The target was a DUF4440 domain-containing protein from *Enterococcus rotai*, and the binder was a nanobody, a single antibody domain that reaches its partner mainly through three loops, CDR1, CDR2 and CDR3. Structures and outcomes alike were computed, not measured, so the effects on binding described here may differ from what an experiment would show. Residues are numbered sequentially along each chain as shown, not by an antibody scheme.

Target sequence: MIKQELVTLELKIQQEDVRSDKKQLAQLVHDNYLEFGRSGKVWKKADLLVSDQKIPQLHIQSSEFSVQKVGERSYLVSYLTTEKETGKQTNRCSLWVKEENAWQLLFHEGNDFIEEDKS

Starting binder sequence: QVQLQESGGGLVQPGGSLRLSCAASGFTDDIDVMGWFRQAPGKEREFVAASISNVDYTNYADSVKGRFTISTDNAKNTVYLQMNSLNSGDTAVYYCAAGDIEQVRMSRPENYDYWGQGTQVTVSS

Predicted starting complex, target first:
């Protein structure tokens, strides 16, 4: 349903063929998109679509998905990624909003994962 | 309401294979994560594999990657765990679990709402 659709969209926007296709990316990303990348770099939609700036390709495995309704047309998707080459882990959070007939990614953030103690 | 029943356990030699099944009934719209866990004597229940219904997504514990495969038959509301290249470290009671993706951390058993009774897998020479 909606929660499964949003996990599918989150996985889709990670794919190299999607991230390399500016038409597909423009359809998935909200006009007011804001991203705080793991490096501290701030991205907006125009930064993703400008041809002289390469979008990083993601070589990651996603896990620990959680999907939470936060408004009438707004869902929060949170998850953990592990880089395939280094094993580095990042906590990730995305805000998806429904505009007209499509879900679009409005916000994304990645931060270093710190394992919590089990009490 | 939700009921889970595992089957397919048994005694197997090292290097052998088994296929576990988890038949599910009474599903509600809120149940969208299926997981396999295992518990060896004297140890805590540990994560093995999980999938999200109607999503092309699977996740595995490092100890079973490449050897175990989770799959589903939506027509029968059944989740499978194919276990290959079994070794003595795989001896355990295997449990099927189900939960809501809003509430569940897939690798953590404490947030799954529904559990089967378990099926014993024993790997011995």
């Amino acid at each position: 349903m909606i929660k499964q659709e949003l996990v599918t969209l989150e996985l889709k926007i990670q794919q190299e063929d999607v991230r390399s296709d500016k038409k597909q990316l423009a359809q998935l990303v909200h006009d007011n998109y804001l991203e705080f990348g793991r490096s501290g770099k701030v991205w907006k939609k125009a930064d993703l679509l400008v041809s002289d700036q390469k979008i990083p390709q993601l070589h990651i495995q996603s896990s620990e998905f959680s999907v939470q309704k936060v408004g009438e047309r707004s869902y929060l998707v949170s998850y953990l990624t592990t880089e395939k080459e280094t094993g580095k882990q990042t906590n990730r959070c995305s805000l998806w909003v429904k505009e007209e007939n499509a879900w679009q990614l409005l916000f994304h953030e990645g931060n270093d994962f710190i394992e919590e103690d089990k009490s | 309401q939700v009921q889970l029943q595992e089957s397919g356990g048994g005694l197997v030699q090292p290097g052998g294979s088994l296929r576990l099944s988890c038949a599910a009934s009474g599903f509600t719209d809120d149940i969208d994560v299926m997981g396999w866990f295992r518990q060896a004597p004297g140890k805590e229940r540990e994560f093995v594999a999980a999938s999200i219904s109607n999503v092309d997504y699977t996740n595995y514990a490092d100890s079973v990657k490449g050897r175990f495969t989770i799959s589903t038959d939506n027509a029968k509301n059944t989740v499978y765990l194919q276990m290959n290249s079994l070794n003595s470290g795989d001896t355990a009671v295997y449990y099927c679990a189900a939960g809501d993706i809003e509430q569940v951390r897939m690798s953590r058993p404490e947030n799954y709402d529904y559990w089967g009774q378990g099926t014993q897998v024993t790997v011995s020479s």

In the starting model, the nanobody sat against the target's first helix and the strand and loop segment running from Gln61 to Val67. Its CDR2 loop offered a mostly nonpolar face: Ile52 lay against the target's Val7 and Phe65, Val55 against Gln4 and Val7, and Tyr57 against Leu11 and Phe65, with the tyrosine side chain also hydrogen-bonded to the backbone of Ser62. The CDR3 loop mixed charge with grease. Binder residues Asp100 and Glu102 both formed salt bridges with the target's Lys3, while Ile101, between them, nestled against Lys3, Phe65 and Val67. Further along CDR3, Met106 touched Phe65, and Met106 and Ser107 both hydrogen-bonded to Glu64. Each mutant below was made from the best design so far and compared with it.

The first mutant carried one change in CDR2, asparagine 59 to lysine, and it came out far behind in the prediction. Asn59 had made only a faint contact with the target's Ser63. With lysine there, the model did not settle on a trustworthy placement for the side chain, so no new contact can be read. A likely reason is that a long, positively charged side chain suited this neutral, polar patch less well than a short amide. The starting design stayed in place.

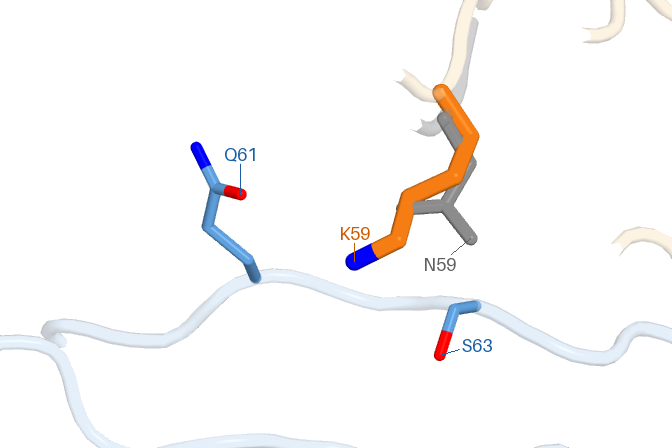
Asparagine 59 to lysine, with the old side chain in gray, the new one in orange and the target's Gln61 and Ser63 in blue. Each close-up shows one of several predicted models, with close polar atoms joined by dashes; the discussion ignores those that don't recur across predictions.

Next came tyrosine 57 to asparagine, also in CDR2. This mutant was predicted to be about level with the best design so far. The tyrosine had rested on Leu11 and Phe65 of the target while its side chain bonded to the backbone of Ser62. Asparagine kept that hydrogen bond and the contact with Phe65 but lost Leu11, and the neighboring binder residue Asn59 moved into contact with Ser63. The retained polar bond probably helped offset the loss of the large aromatic ring. With no gain predicted, Tyr57 was kept.

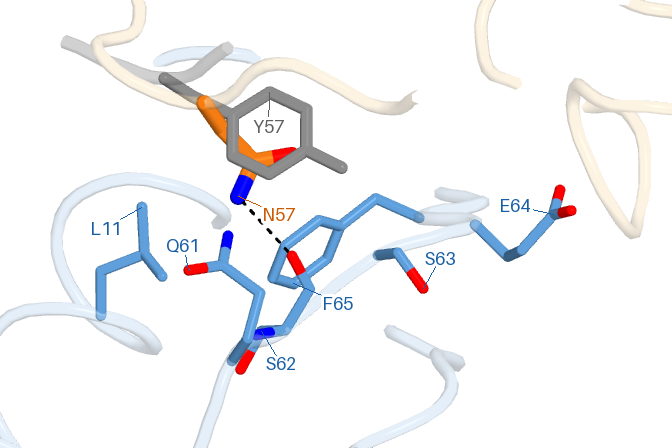
Tyrosine 57 to asparagine, near the target's Leu11, Gln61, Ser62, Ser63, Glu64 and Phe65.

The change valine 55 to serine, again in CDR2, came out far behind in the prediction. Val55 had been tucked against the target's Gln4 and Val7, on the first helix. Serine gave up both contacts and was left with a slight touch on Thr8. Serine is smaller and more polar than valine, which probably made it a poor partner for the nonpolar side chain of Val7. Valine remained at 55.

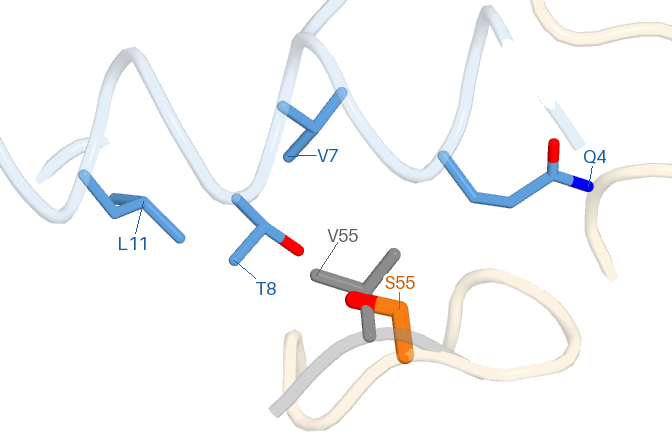
Valine 55 to serine, beside the target's helix residues Gln4, Val7, Thr8 and Leu11.

In the middle of CDR3, isoleucine 101 was changed to aspartate, and the mutant fell far behind in the prediction. The isoleucine had lain against Lys3, Phe65 and Val67 of the target, and its backbone had hydrogen-bonded to Ser66. The aspartate could not be placed with confidence, so its contacts are unknown. Lys3 might seem to invite a negative charge, but Asp100 and Glu102 already supplied two, and a charged group was probably unwelcome beside Phe65 and Val67. Ile101 stayed.

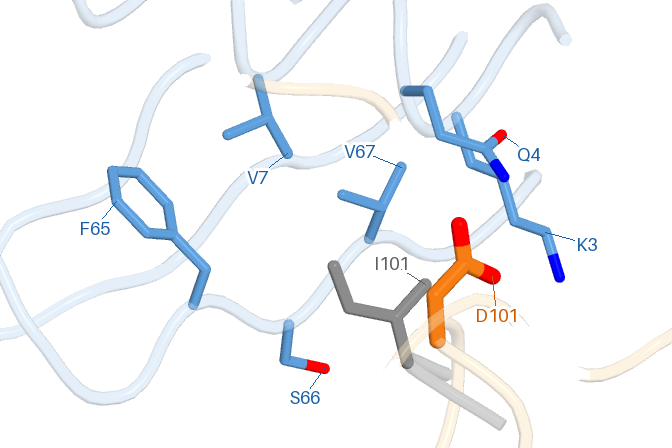
Isoleucine 101 to aspartate, laid onto the earlier design's pose, with the target's Lys3, Gln4, Val7, Phe65, Ser66 and Val67.

Arginine 105 to histidine was a change farther along CDR3, and it came out behind in the prediction. In the best design so far, Arg105 only grazed the target's Glu64, whereas the histidine sat more firmly against it. The extra contact evidently did not pay. One possible reason is charge: arginine is reliably positive and suits a negative glutamate, while histidine is often neutral. The arginine was retained.

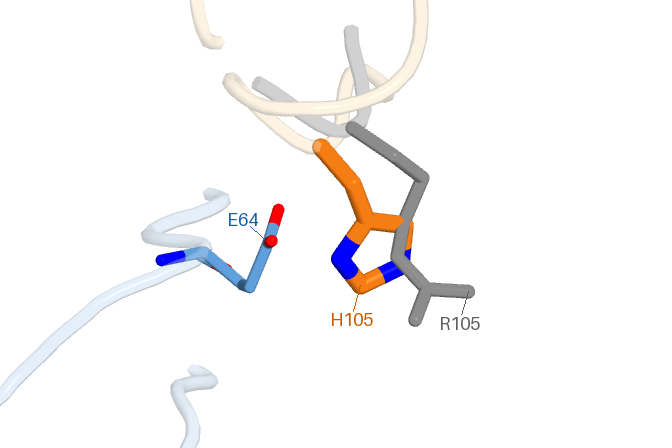
Arginine 105 to histidine, facing the target's Glu64.

Aspartate 32 to glutamine was a change in CDR1, and this mutant came out ahead in the prediction. Asp32 had made slight contact with Lys3 and Gln4 of the target. The glutamine lay properly against Gln4 instead. Its longer, uncharged side chain probably made a better neighbor for another glutamine, and Lys3 still had its two acidic partners in CDR3. This mutant became the best design so far, and Gln32 was carried into everything that followed.

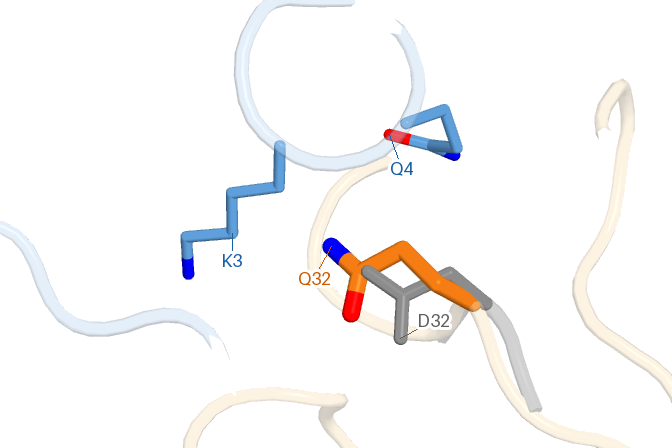
Aspartate 32 to glutamine, near the target's Lys3 and Gln4.

On this new background, isoleucine 101 was changed to proline, and the mutant came out far behind in the prediction. Ile101 still lay against Lys3, Phe65 and Val67, now with a hydrogen bond between its own backbone and that of Val67. The proline had no confidently predicted position. Proline is nonpolar, but it lacks the backbone hydrogen that other residues carry and it stiffens the chain, either of which may have disturbed this stretch of loop. Ile101 was kept once more.

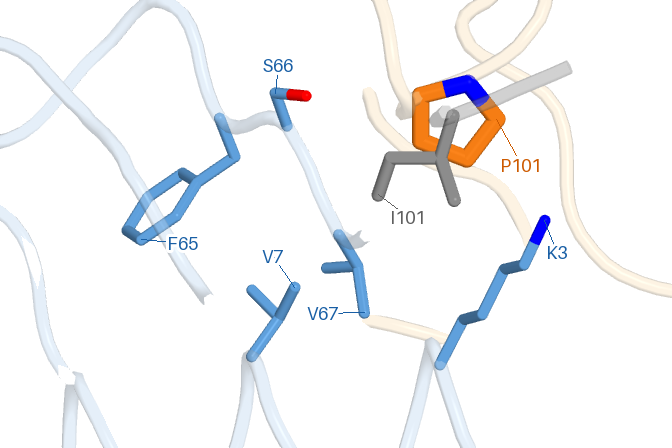
Isoleucine 101 to proline, with the target's Lys3, Val7, Phe65, Ser66 and Val67.

The change tyrosine 57 to glycine put that CDR2 position to a harsher test, and the mutant was predicted to be far behind. The tyrosine had touched Leu11, Ser62 and Phe65 of the target and bonded to the backbone of Ser62 through its side chain. Glycine, having no side chain, held no lasting contact. Asn59 and Met106 of the binder picked up contacts with Ser63 and Glu64, but these did not make up the loss. Asparagine had come out level here while keeping the bond to Ser62, so the position seems to need a side chain that can reach, though not necessarily an aromatic one.

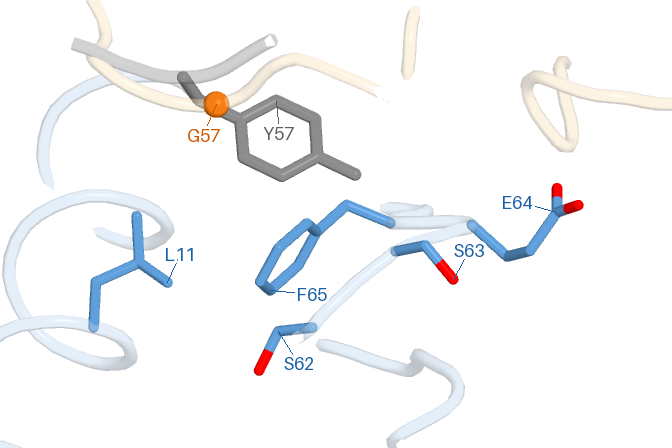
Tyrosine 57 to glycine, near the target's Leu11, Ser62, Ser63, Glu64 and Phe65.

Glutamate 102 to glutamine, a change in CDR3 that removes a charge while nearly preserving size, came out behind in the prediction. Glu102 had formed a salt bridge with the target's Lys3, rested on Lys3 and Gln68, and hydrogen-bonded to Ser66 through its backbone. Glutamine kept the backbone bond and the contact with Gln68, but could offer Lys3 only a hydrogen bond. The lost charge pairing is the likeliest reason for the setback, and Glu102 was retained.

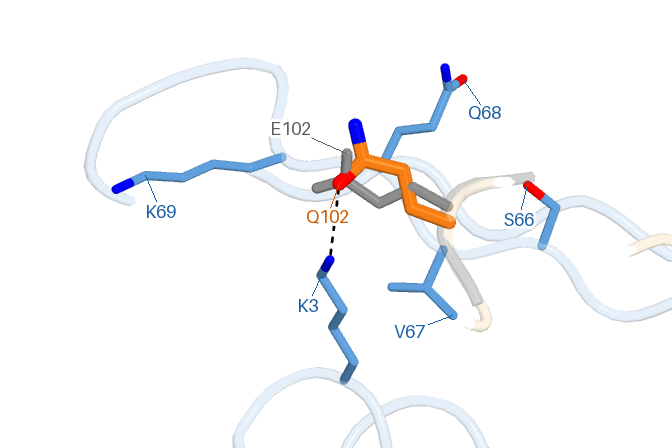
Glutamate 102 to glutamine, with the target's Lys3, Ser66, Val67, Gln68 and Lys69.

A second change at arginine 105, this time to leucine, left the mutant far behind in the prediction. The arginine's light contact with Glu64 gave way to a side chain the model could not place confidently. Leucine has neither charge nor polarity to offer a glutamate, which fits the earlier, smaller loss with histidine. Arg105 stayed.

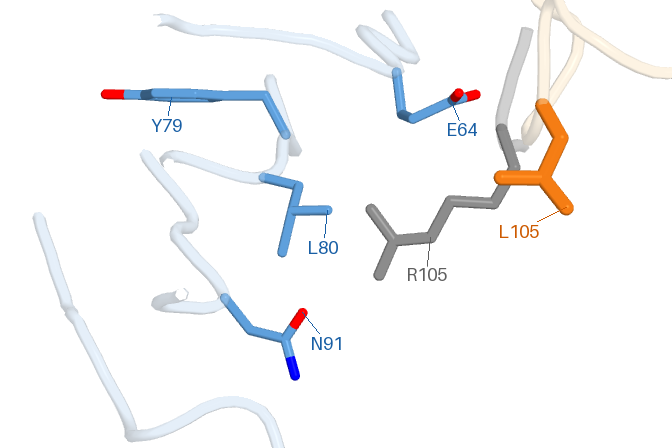
Arginine 105 to leucine, near the target's Glu64, Tyr79, Leu80 and Asn91.

Aspartate 100 to glutamate kept the negative charge and lengthened the side chain, yet the mutant came out behind in the prediction. Asp100 had held a salt bridge with the target's Lys3, and the glutamate kept no lasting contact. Elsewhere, the binder's Tyr57 gained a contact with Ser63 and its Arg108 formed a salt bridge with Glu116, without rescuing the result. The shorter acid probably fitted better here, so length appears to matter as well as charge. Asp100 was kept.

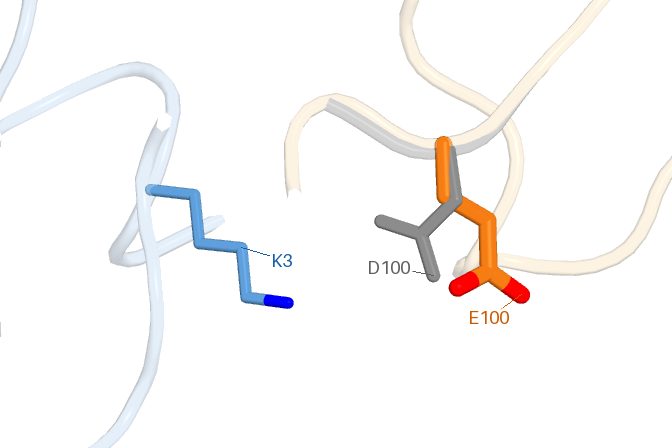
Aspartate 100 to glutamate, beside the target's Lys3.

Isoleucine 101 to valine was a gentle change by comparison, trimming a nonpolar side chain by a single carbon. Even so, the mutant came out far behind in the prediction. Valine still touched Lys3 and Phe65, but the contact with Val67 and the backbone bond to that residue were both gone. The smaller side chain probably filled the site less well, and Ile101 held its place.

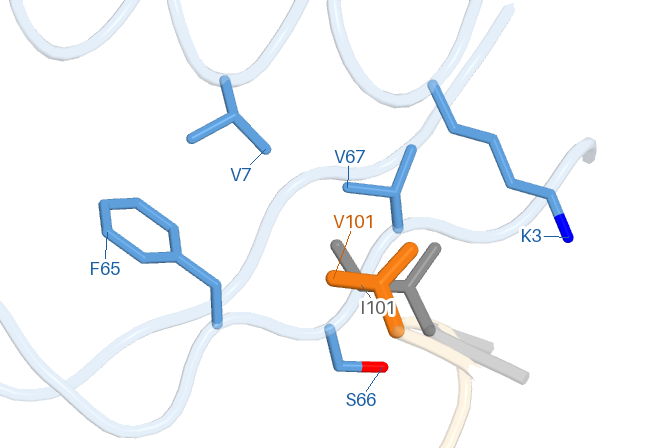
Isoleucine 101 to valine, with the target's Lys3, Val7, Phe65, Ser66 and Val67.

Back in CDR2, valine 55 was changed to alanine, and the mutant was again far behind in the prediction. Val55 had rested on Gln4; alanine made only light contact with Gln4 and Thr8, although the binder's Ile52 gained a contact with Val7. Alanine is nonpolar, so the polarity of serine cannot be the whole story at this position. Too little bulk is the reason that fits both changes. Val55 remained.

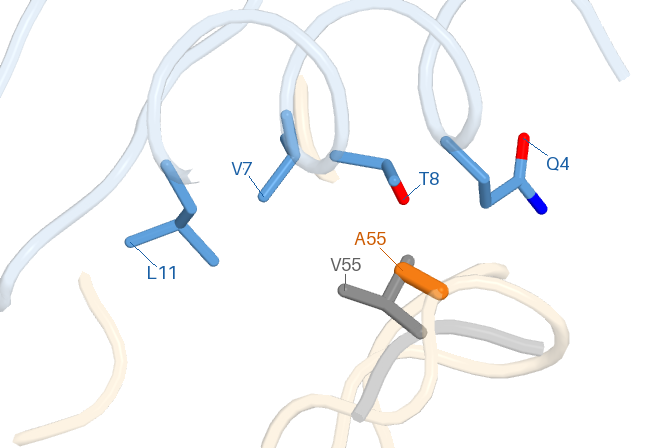
Valine 55 to alanine, near the target's Gln4, Val7, Thr8 and Leu11.

Isoleucine 52 to glutamine, also in CDR2, came out far behind in the prediction. Ile52 had lain against Phe65 of the target, and the model gave no dependable position for its replacement. A polar amide was probably a poor exchange for a greasy side chain facing an aromatic ring. The isoleucine was kept.

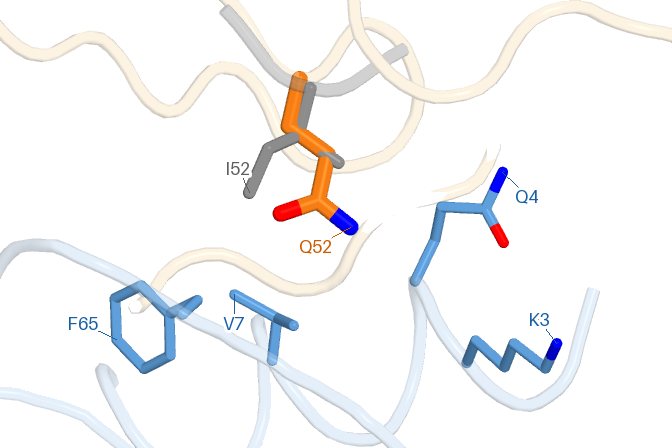
Isoleucine 52 to glutamine, laid onto the earlier design's pose, with the target's Lys3, Gln4, Val7 and Phe65.

The change asparagine 54 to valine, in the same loop, came out behind in the prediction, even though it added contact. Asn54 had merely brushed Gln4, while valine sat against both Met1 and Gln4 of the target. The contacts do not explain why this was worse. Asn54 was retained.

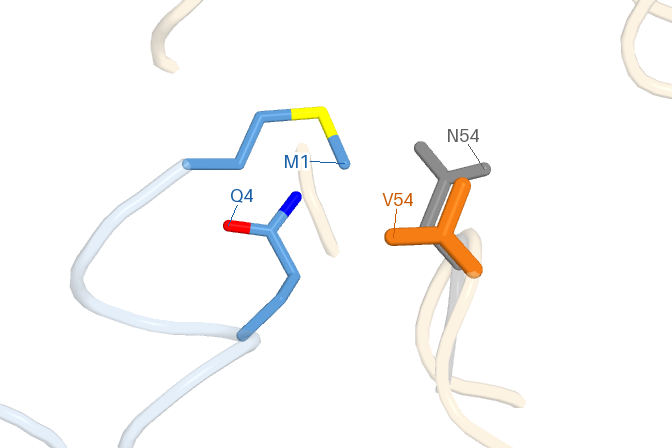
Asparagine 54 to valine, near the target's Met1 and Gln4.

Arginine 108 to methionine, toward the end of CDR3, was predicted to be about level with the best design so far. The arginine had sat close to the target's Lys118, positive beside positive. Methionine removed that clash of charges but made no lasting contact of its own, which may be why nothing was gained. Arg108 stayed.

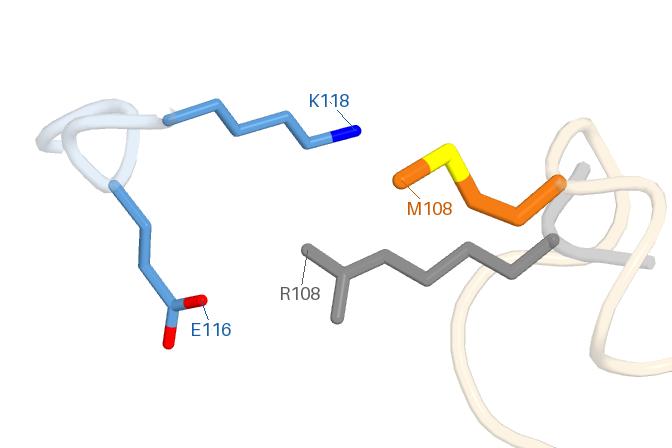
Arginine 108 to methionine, near the target's Glu116 and Lys118.

Isoleucine 101 to threonine came out far behind in the prediction. In place of a side chain resting on Lys3, Phe65 and Val67, there was one with no confidently modelled position. Threonine is both smaller and more polar than isoleucine, and either trait could have counted against it in this nonpolar spot. Ile101 was kept.

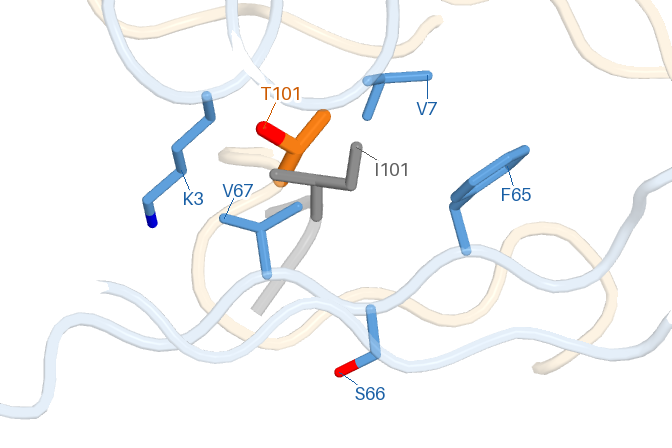
Isoleucine 101 to threonine, with the target's Lys3, Val7, Phe65, Ser66 and Val67.

The change isoleucine 101 to leucine came out ahead in the prediction. Leucine kept every contact listed for isoleucine, with Lys3, Phe65 and Val67, along with the backbone bond to Val67. The binder's Met106 also gained a contact with Glu64. Leucine has the same size and greasiness as isoleucine but a different branching, which may have suited the site slightly better, though the contacts at 101 itself show no difference. This mutant became the best design so far, carrying both Gln32 and Leu101.

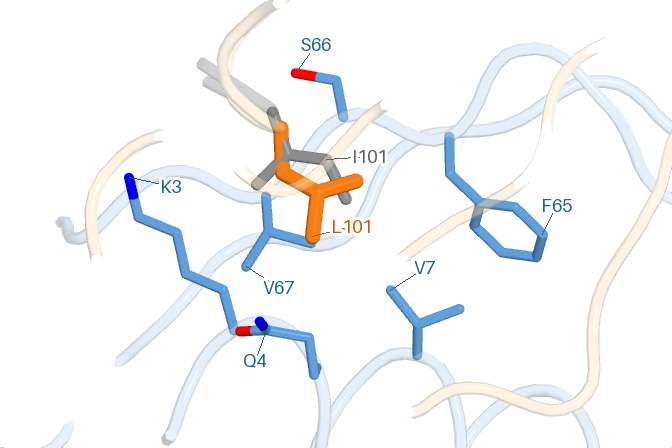
Isoleucine 101 to leucine, with the target's Lys3, Gln4, Val7, Phe65, Ser66 and Val67.

That mutant was the overall best. It differed from the starting design at two positions, 32 and 101, and came out far ahead of it in the prediction, with moderate confidence in the modelled interface.

Final binder sequence: QVQLQESGGGLVQPGGSLRLSCAASGFTDDIQVMGWFRQAPGKEREFVAASISNVDYTNYADSVKGRFTISTDNAKNTVYLQMNSLNSGDTAVYYCAAGDLEQVRMSRPENYDYWGQGTQVTVSS

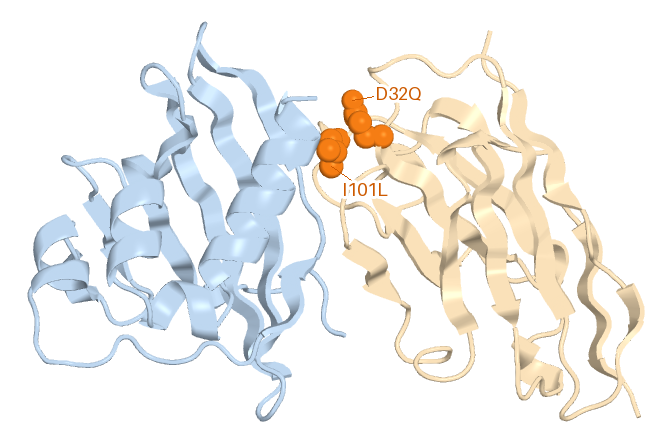
The whole final complex, with the target in pale blue, the binder in pale orange, and the changed side chains at 32 and 101 as orange spheres.

The predictions favor a binder that meets this target with a greasy core and a ring of well-matched polar and charged contacts. The core lies around the target's Phe65, Val67 and Val7. At binder position 101 they favor a full-sized, branched nonpolar side chain: leucine came out ahead of isoleucine, while valine, threonine, proline and aspartate all fell far behind. Position 55 favors valine over the smaller alanine and serine, and position 52 favors isoleucine over glutamine. Position 57 wants a side chain that can bond to the backbone of Ser62; tyrosine and asparagine were about level, and glycine was far worse.

Around that core, Lys3 of the target calls for negative charge, with aspartate favored at 100 and glutamate at 102. Neither a longer acid at 100 nor a neutral look-alike at 102 did as well. Glu64 favors arginine at 105 over histidine or leucine, and Gln4 favors glutamine over aspartate at 32, though a single change supports that last lesson. Asparagine is favored at 59 over lysine and at 54 over valine, the latter for reasons the contacts leave open. Position 108 looks tolerant, since methionine did as well as arginine. What the predictions advise against is shrinking the side chains at 55 and 101, placing polar or charged groups in the greasy core, and assuming that more contact always means a better binder: histidine at 105 and valine at 54 both added contact and still came out behind.